# Substitutions in a nanobody designed against an EfeO-type cupredoxin-like domain

## The starting design

The starting design was a 119-residue nanobody (VHH) directed at an EfeO-type cupredoxin-like domain-containing protein from a Deltaproteobacteria bacterium. All structures and outcomes below were computed, and no affinity was measured.

Target sequence: MRRSPRSVFAHLAVAGPRATVSRFGEVYAFSPAFVAVHRDEPTEISFWNLQPDDDHDFMLVGPDAQVLMKILLPALRKTTYVFTFHDEGLFTFYCTMHQPEMSGQILVLPSRSG

Starting nanobody: QVQLVESGGGLVQAGGSLRLSCAASGSISGLINSGWYRQAPGKQRELVATIYTDGFIYYADSVKGRFTISRDNAKNTVYLQMNSLKPEDTAVYYCRHKLLRAGGIISYWGQGTQVTVSS

Residues are numbered sequentially along each chain, not by an antibody scheme. The nanobody lay across two acidic loop residues of the target, D53 and D55. Its framework residues Y37 and L47 met target D53, while R96 in CDR3 formed a salt bridge with that aspartate and K98 bridged to both. In CDR2, Y58 rested against target P52 and L76, and D54 paired with target R77. Further along CDR3, I105 covered target D55, H56 and M97.

Each trial introduced substitutions into the best design so far, termed the template, and was compared with it.

## Trial 1: Y52F

The binder with Y52F was predicted to outbind the template. In CDR2, Y52 had hydrogen-bonded to target D55 and lain against D55, P74 and R77. Without the hydroxyl, the ring settled against target L76 and R77, and the pose shifted. Binder L47, F56 and I105 gained contacts with target P52, L76 and P74, respectively, while binder I32, N33 and F56 lost theirs with target L72, D55 and R77. The new nonpolar packing apparently outweighed the lost hydrogen bonds, and Y52F was carried forward.

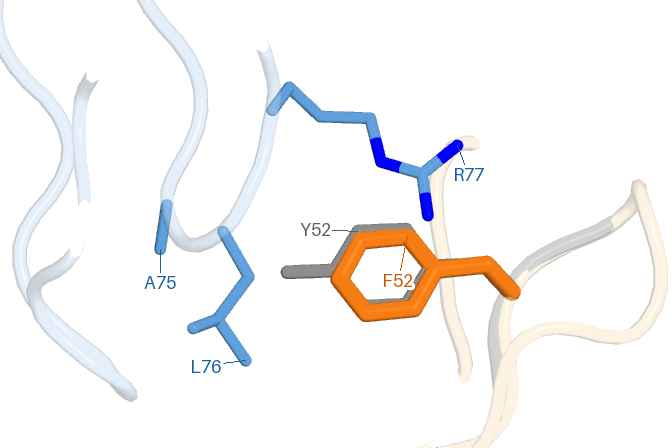
Y52F beside target A75, L76 and R77, with the old binder laid onto the new pose (old side chain gray, new orange, target residues blue). Dashes in these pictures mark polar contacts in a single prediction; some don't hold up in repeat predictions, and the text doesn't count them.

## Trial 2: D54T+Y58W+K98I

Carrying D54T+Y58W+K98I, the binder was predicted to be much weaker than the template, and it could not be placed reliably on the target. The substitutions removed the charges that had paired with target R77, D53 and D55, and enlarged the ring beside target P52 and L76. Any of these could have been responsible.

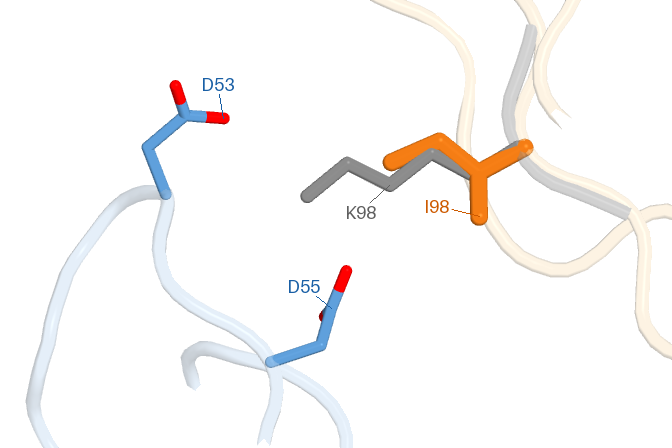
K98I near target D53 and D55, with the variant laid onto the template's pose.

## Trial 3: I32Q+F56W+K98R

Predicted affinity after I32Q+F56W+K98R stood far below that of the template, with no dependable pose. Binder I32, in CDR1, had grazed target P74, and F56 had rested on target L76. Arginine preserved the charge at position 98, but its bulkier head may have fitted poorly between the target's aspartates, although the other substitutions could equally have caused the loss.

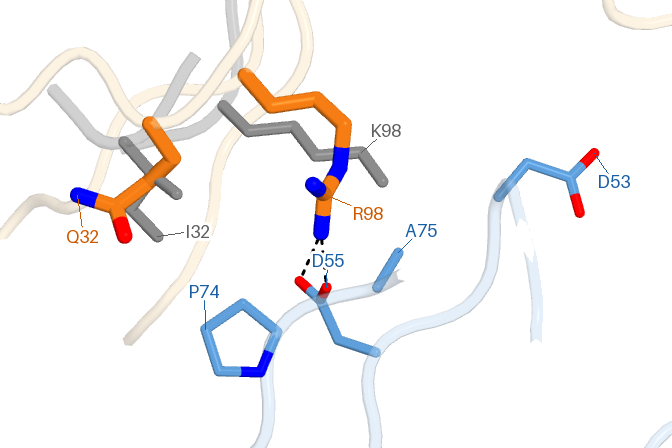
K98R and I32Q with target D53, D55, P74 and A75.

## Trial 4: K98N

When the K98N variant was set against the template, its computed binding was markedly inferior and its placement uncertain. Lysine had formed salt bridges with target D53 and D55 and a hydrogen bond to the D53 backbone. Asparagine is shorter and neutral, so this single substitution suggested that the acidic loop needed a long, positively charged partner.

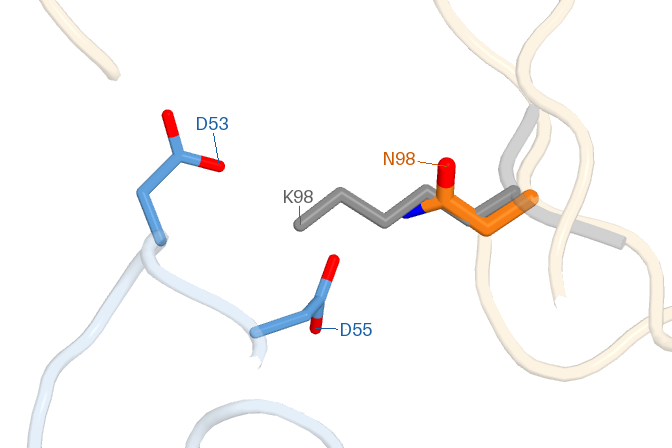
K98N near target D53 and D55, with the variant laid onto the template's pose.

## Trial 5: L100A+G104E+I105Y

As a result of L100A+G104E+I105Y, all in CDR3, predicted affinity was gained. Position 100 only brushed target L72 before and after, whereas E104 exchanged a similarly marginal contact for a salt bridge with target K70. Y105 kept the isoleucine's contacts with target D55 and P74, extended to H56 and L72, and hydrogen-bonded to the backbone of H56 and L73. Binder I32 also closed onto target P74, although K98 lost its bonds to target D53.

The new charge pair and the larger ring both plausibly helped, but neither was isolated. All three substitutions entered the template.

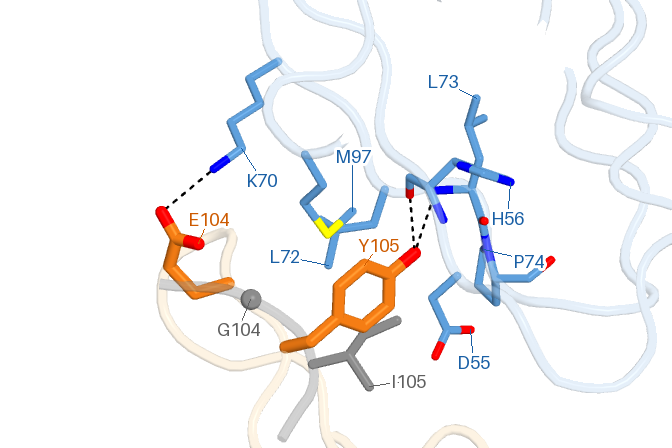
I105Y and G104E with target D55, H56, K70, L72, L73, P74 and M97.

## Trial 6: G103D

The binder with G103D underperformed the template in the prediction. The CDR3 glycine had lain loosely beside target K70 and L72, and the aspartate formed a backbone hydrogen bond to K70 without a salt bridge. An added bond did not explain the decline, and the substitution was set aside.

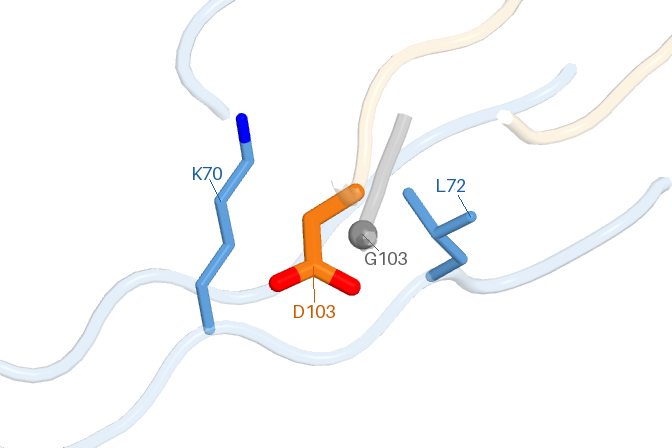
G103D beside target K70 and L72.

## Trial 7: G103S+Y105F

Carrying G103S+Y105F, the binder was expected to bind no differently from the template, which was retained. S103 made a backbone hydrogen bond to target K70. F105 lost the tyrosine's hydrogen bonds and its contact with target H56, but still covered D55, L72 and P74 and reached M97. The ring may therefore have mattered more than the hydroxyl, unless the serine offset a loss.

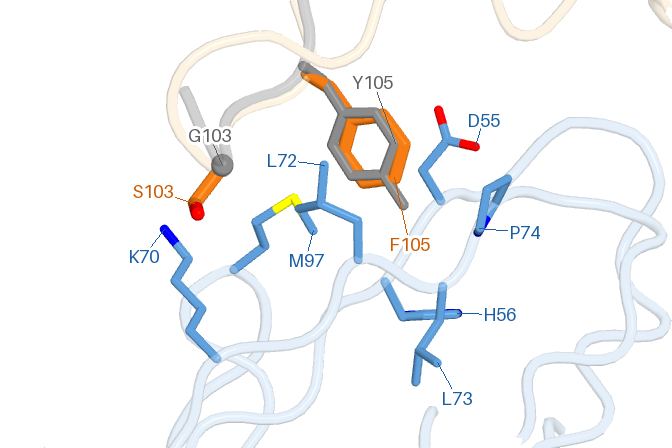
Y105F and G103S with target D55, H56, K70, L72, L73, P74 and M97.

## Trial 8: N33S+G103D

Modelled affinity after N33S+G103D stood above that of the template. D103 again made its backbone hydrogen bond to target K70, while neither asparagine nor serine at CDR1 position 33 touched the target consistently. Because G103D alone had been unfavorable, N33S made the difference in this pairing, though the contacts did not show how. Both substitutions were carried forward.

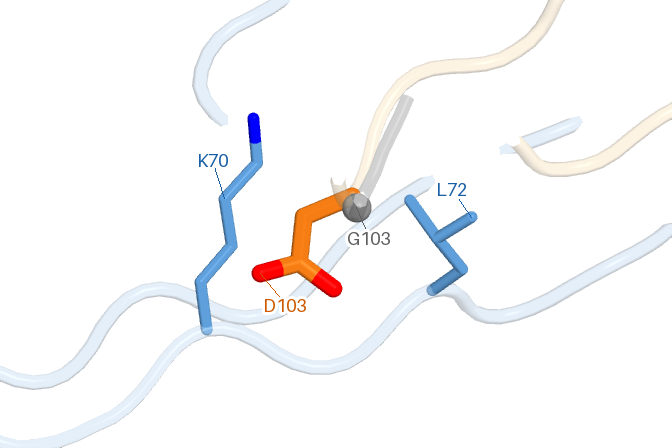
G103D, in the variant also carrying N33S, beside target K70 and L72.

## Trial 9: I28L+I106V

Set against the template, the I28L+I106V variant was indistinguishable in predicted binding. These conservative changes, in CDR1 and CDR3, involved no lasting target contact before or after, which probably explained their neutrality. Neither was kept.

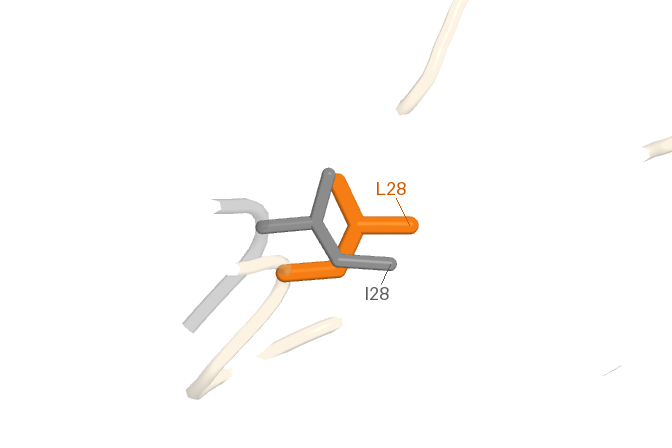
I28L, with no target residue close enough to be drawn.

## Trial 10: I32L+Y105R

As a result of I32L+Y105R, much predicted affinity was lost, along with any trustworthy pose. Binder I32 had rested on target P74, and Y105 by now spanned target D55, H56, L72, P74 and M97. A flexible, charged arginine would likely suit this largely nonpolar patch poorly, but reshaping position 32 may also have contributed.

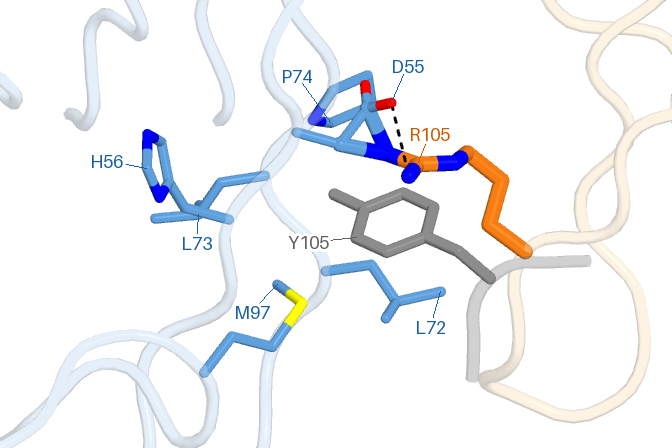
Y105R with target D55, H56, L72, L73, P74 and M97.

## Trial 11: A100L+Y105I

The binder with A100L+Y105I, which restored two starting residues, was computed to underperform the template. Position 100 stayed at the fringe of target L72, while I105 reached only target D55 and P74 and made neither of the tyrosine's hydrogen bonds. Binder D103 and E104 lost their bonds to target K70, and I32 left target P74, although K98 regained target D53. This suggested that the tyrosine also helped to seat the neighboring CDR3 residues.

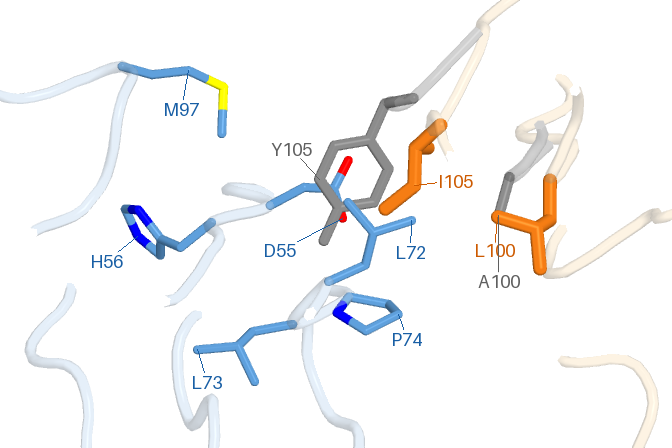
Y105I and A100L with target D55, H56, L72, L73, P74 and M97.

## Trial 12: F52W+D103G

Carrying F52W+D103G, the binder was predicted to be neither stronger nor weaker than the template. W52 retained target L76 and R77, added contact with A75 and hydrogen-bonded to its backbone. G103 gave up the hydrogen bond to target K70, while binder K98 recovered its bonds to target D53. Position 52 evidently had room for a larger ring, but the pair brought no net benefit and was not adopted.

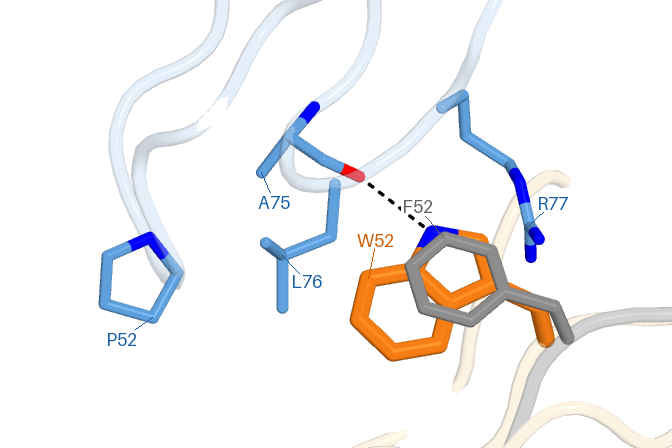
F52W with target P52, A75, L76 and R77.

## Trial 13: R96G+E104F

Computed affinity after R96G+E104F stood far below that of the template. G96 lost the salt bridge with target D53, and F104 traded the one with target K70 for a glancing contact with L72. Packing of binder Y37 against target D53, and of Y105 against target H56, also disappeared. Removing charge pairs at two separate places probably loosened the interface, though their shares could not be separated.

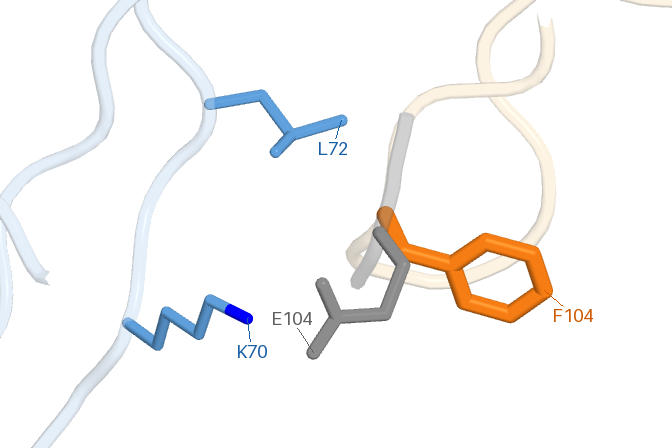
E104F beside target K70 and L72.

## Trial 14: D54S+D103E

Compared with the template, the D54S+D103E variant was greatly inferior in modelled binding and yielded no credible pose. Serine could not reproduce the salt bridge from binder D54 to target R77. Position 103 stayed acidic and had bonded to target K70 through the backbone, so D54S was the likelier, though unproven, cause.

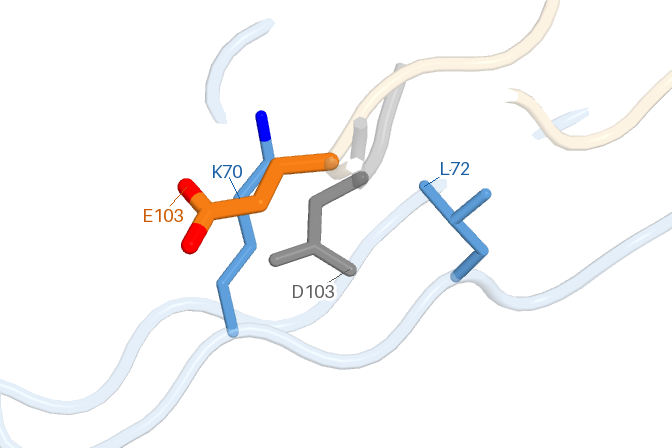
D103E near target K70 and L72, with the variant laid onto the template's pose.

## Trial 15: D54E

As a result of D54E, predicted affinity was lost. Glutamate still formed the salt bridge with target R77, so the contacts alone did not account for the decline. Its extra methylene may have made the pairing less well aligned or more costly to hold in place.

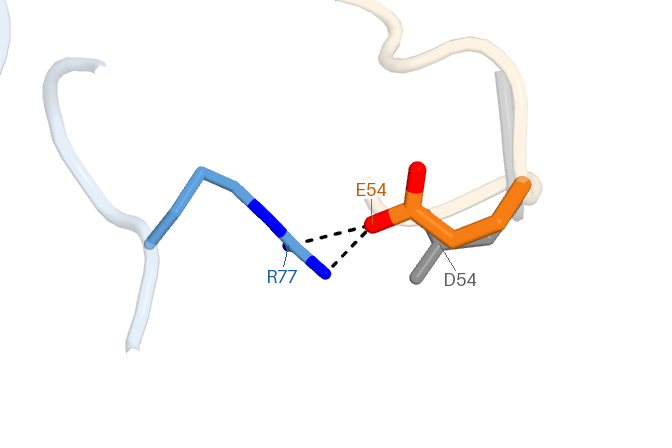
D54E beside target R77.

## Trial 16: D54Y+Y105I

The binder with D54Y+Y105I fell far short of the template in the prediction and had no well-defined placement. It lacked both the charge facing target R77 and the ring that had spanned target H56, L72 and M97. Y105I had accompanied a smaller decline in trial 11, which pointed to an additional cost from losing D54.

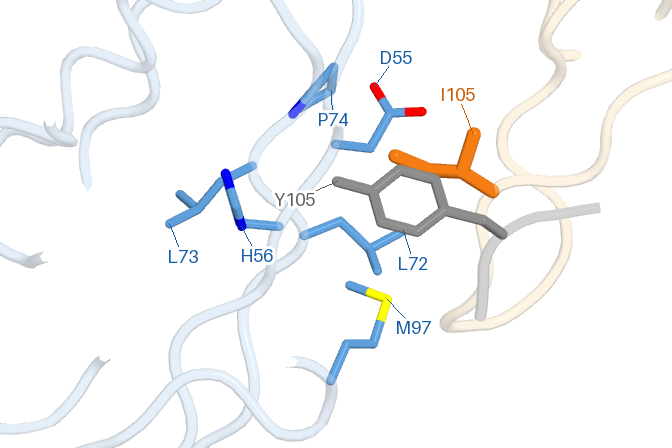
Y105I with target D55, H56, L72, L73, P74 and M97.

## Trial 17: A102G

Carrying A102G, the binder was expected to bind about as well as the template. The CDR3 alanine had made no persistent contact, and glycine only skimmed target L72, while binder D103 came to rest against target K70. The methyl group seemed dispensable, and the template was left unchanged.

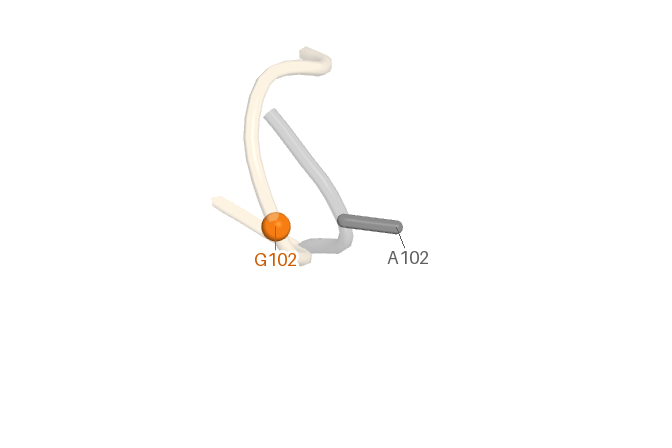
A102G, with no target residue close enough to be drawn.

## Trial 18: F52Y+D103Q+Y105L

Predicted affinity after F52Y+D103Q+Y105L stood below that of the template. Y52 kept target L76 and R77 and hydrogen-bonded to the A75 backbone, Q103 preserved the backbone bond to target K70, and binder R96 gained a salt bridge with target D55. L105 covered target D55, L72 and P74 but lost H56, M97 and both hydrogen bonds. That reduced coverage was a plausible cause, although tyrosine at position 52 had also been the less favorable residue in trial 1.

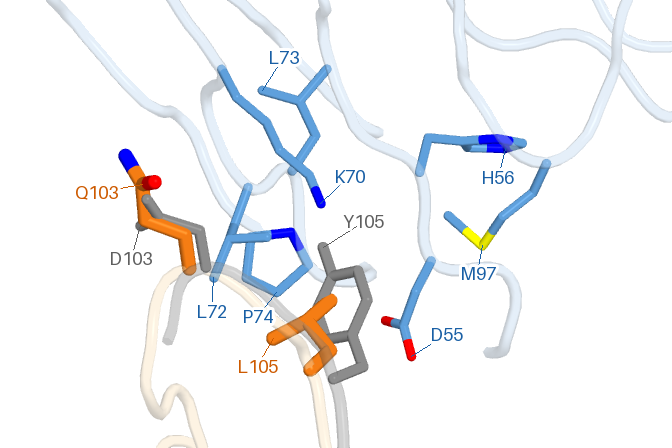
Y105L and D103Q with target D55, H56, K70, L72, L73, P74 and M97.

## The resulting design

The best design was that of trial 8, carrying N33S+Y52F+L100A+G103D+G104E+I105Y. It was predicted to bind far better than the starting nanobody, with an interface modelled at moderate confidence.

Final nanobody: QVQLVESGGGLVQAGGSLRLSCAASGSISGLISSGWYRQAPGKQRELVATIFTDGFIYYADSVKGRFTISRDNAKNTVYLQMNSLKPEDTAVYYCRHKLARADEYISYWGQGTQVTVSS

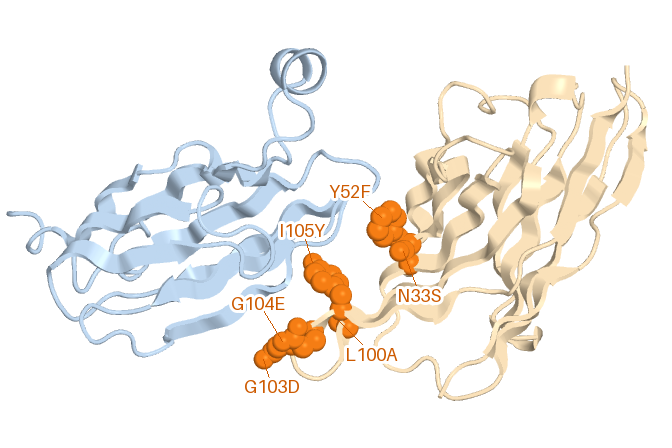
The final complex, with the target pale blue, the binder pale orange and side chains that differ from the start as orange spheres.

## What the target asks of a binder

The predictions favored complementary charges at several points: binder R96 against target D53, K98 against target D55, D54 against target R77 and E104 against target K70. Single substitutions supported lysine at position 98 and aspartate at position 54, where even glutamate fared worse. The evidence for R96 and E104 came only from combined changes.

They also favored aromatic rings at two binder positions. Phenylalanine at 52 suited target L76 and R77, and tyrosine at 105 suited the patch formed by target D55, H56, L72, P74 and M97. Tryptophan at 52 and phenylalanine at 105 were each tolerated alongside a change at 103. Binder Y37, L47 and Y58 supported the interface around target P52, D53 and L76, and I32 covered target P74, though none was tested alone.

Binder positions 28, 102 and 106 accepted conservative changes, while aspartate at 103 was favored only together with serine at 33. The predictions argued against removing the paired charges, placing an aliphatic residue or arginine at position 105, and assuming that an extra hydrogen bond would by itself improve a design.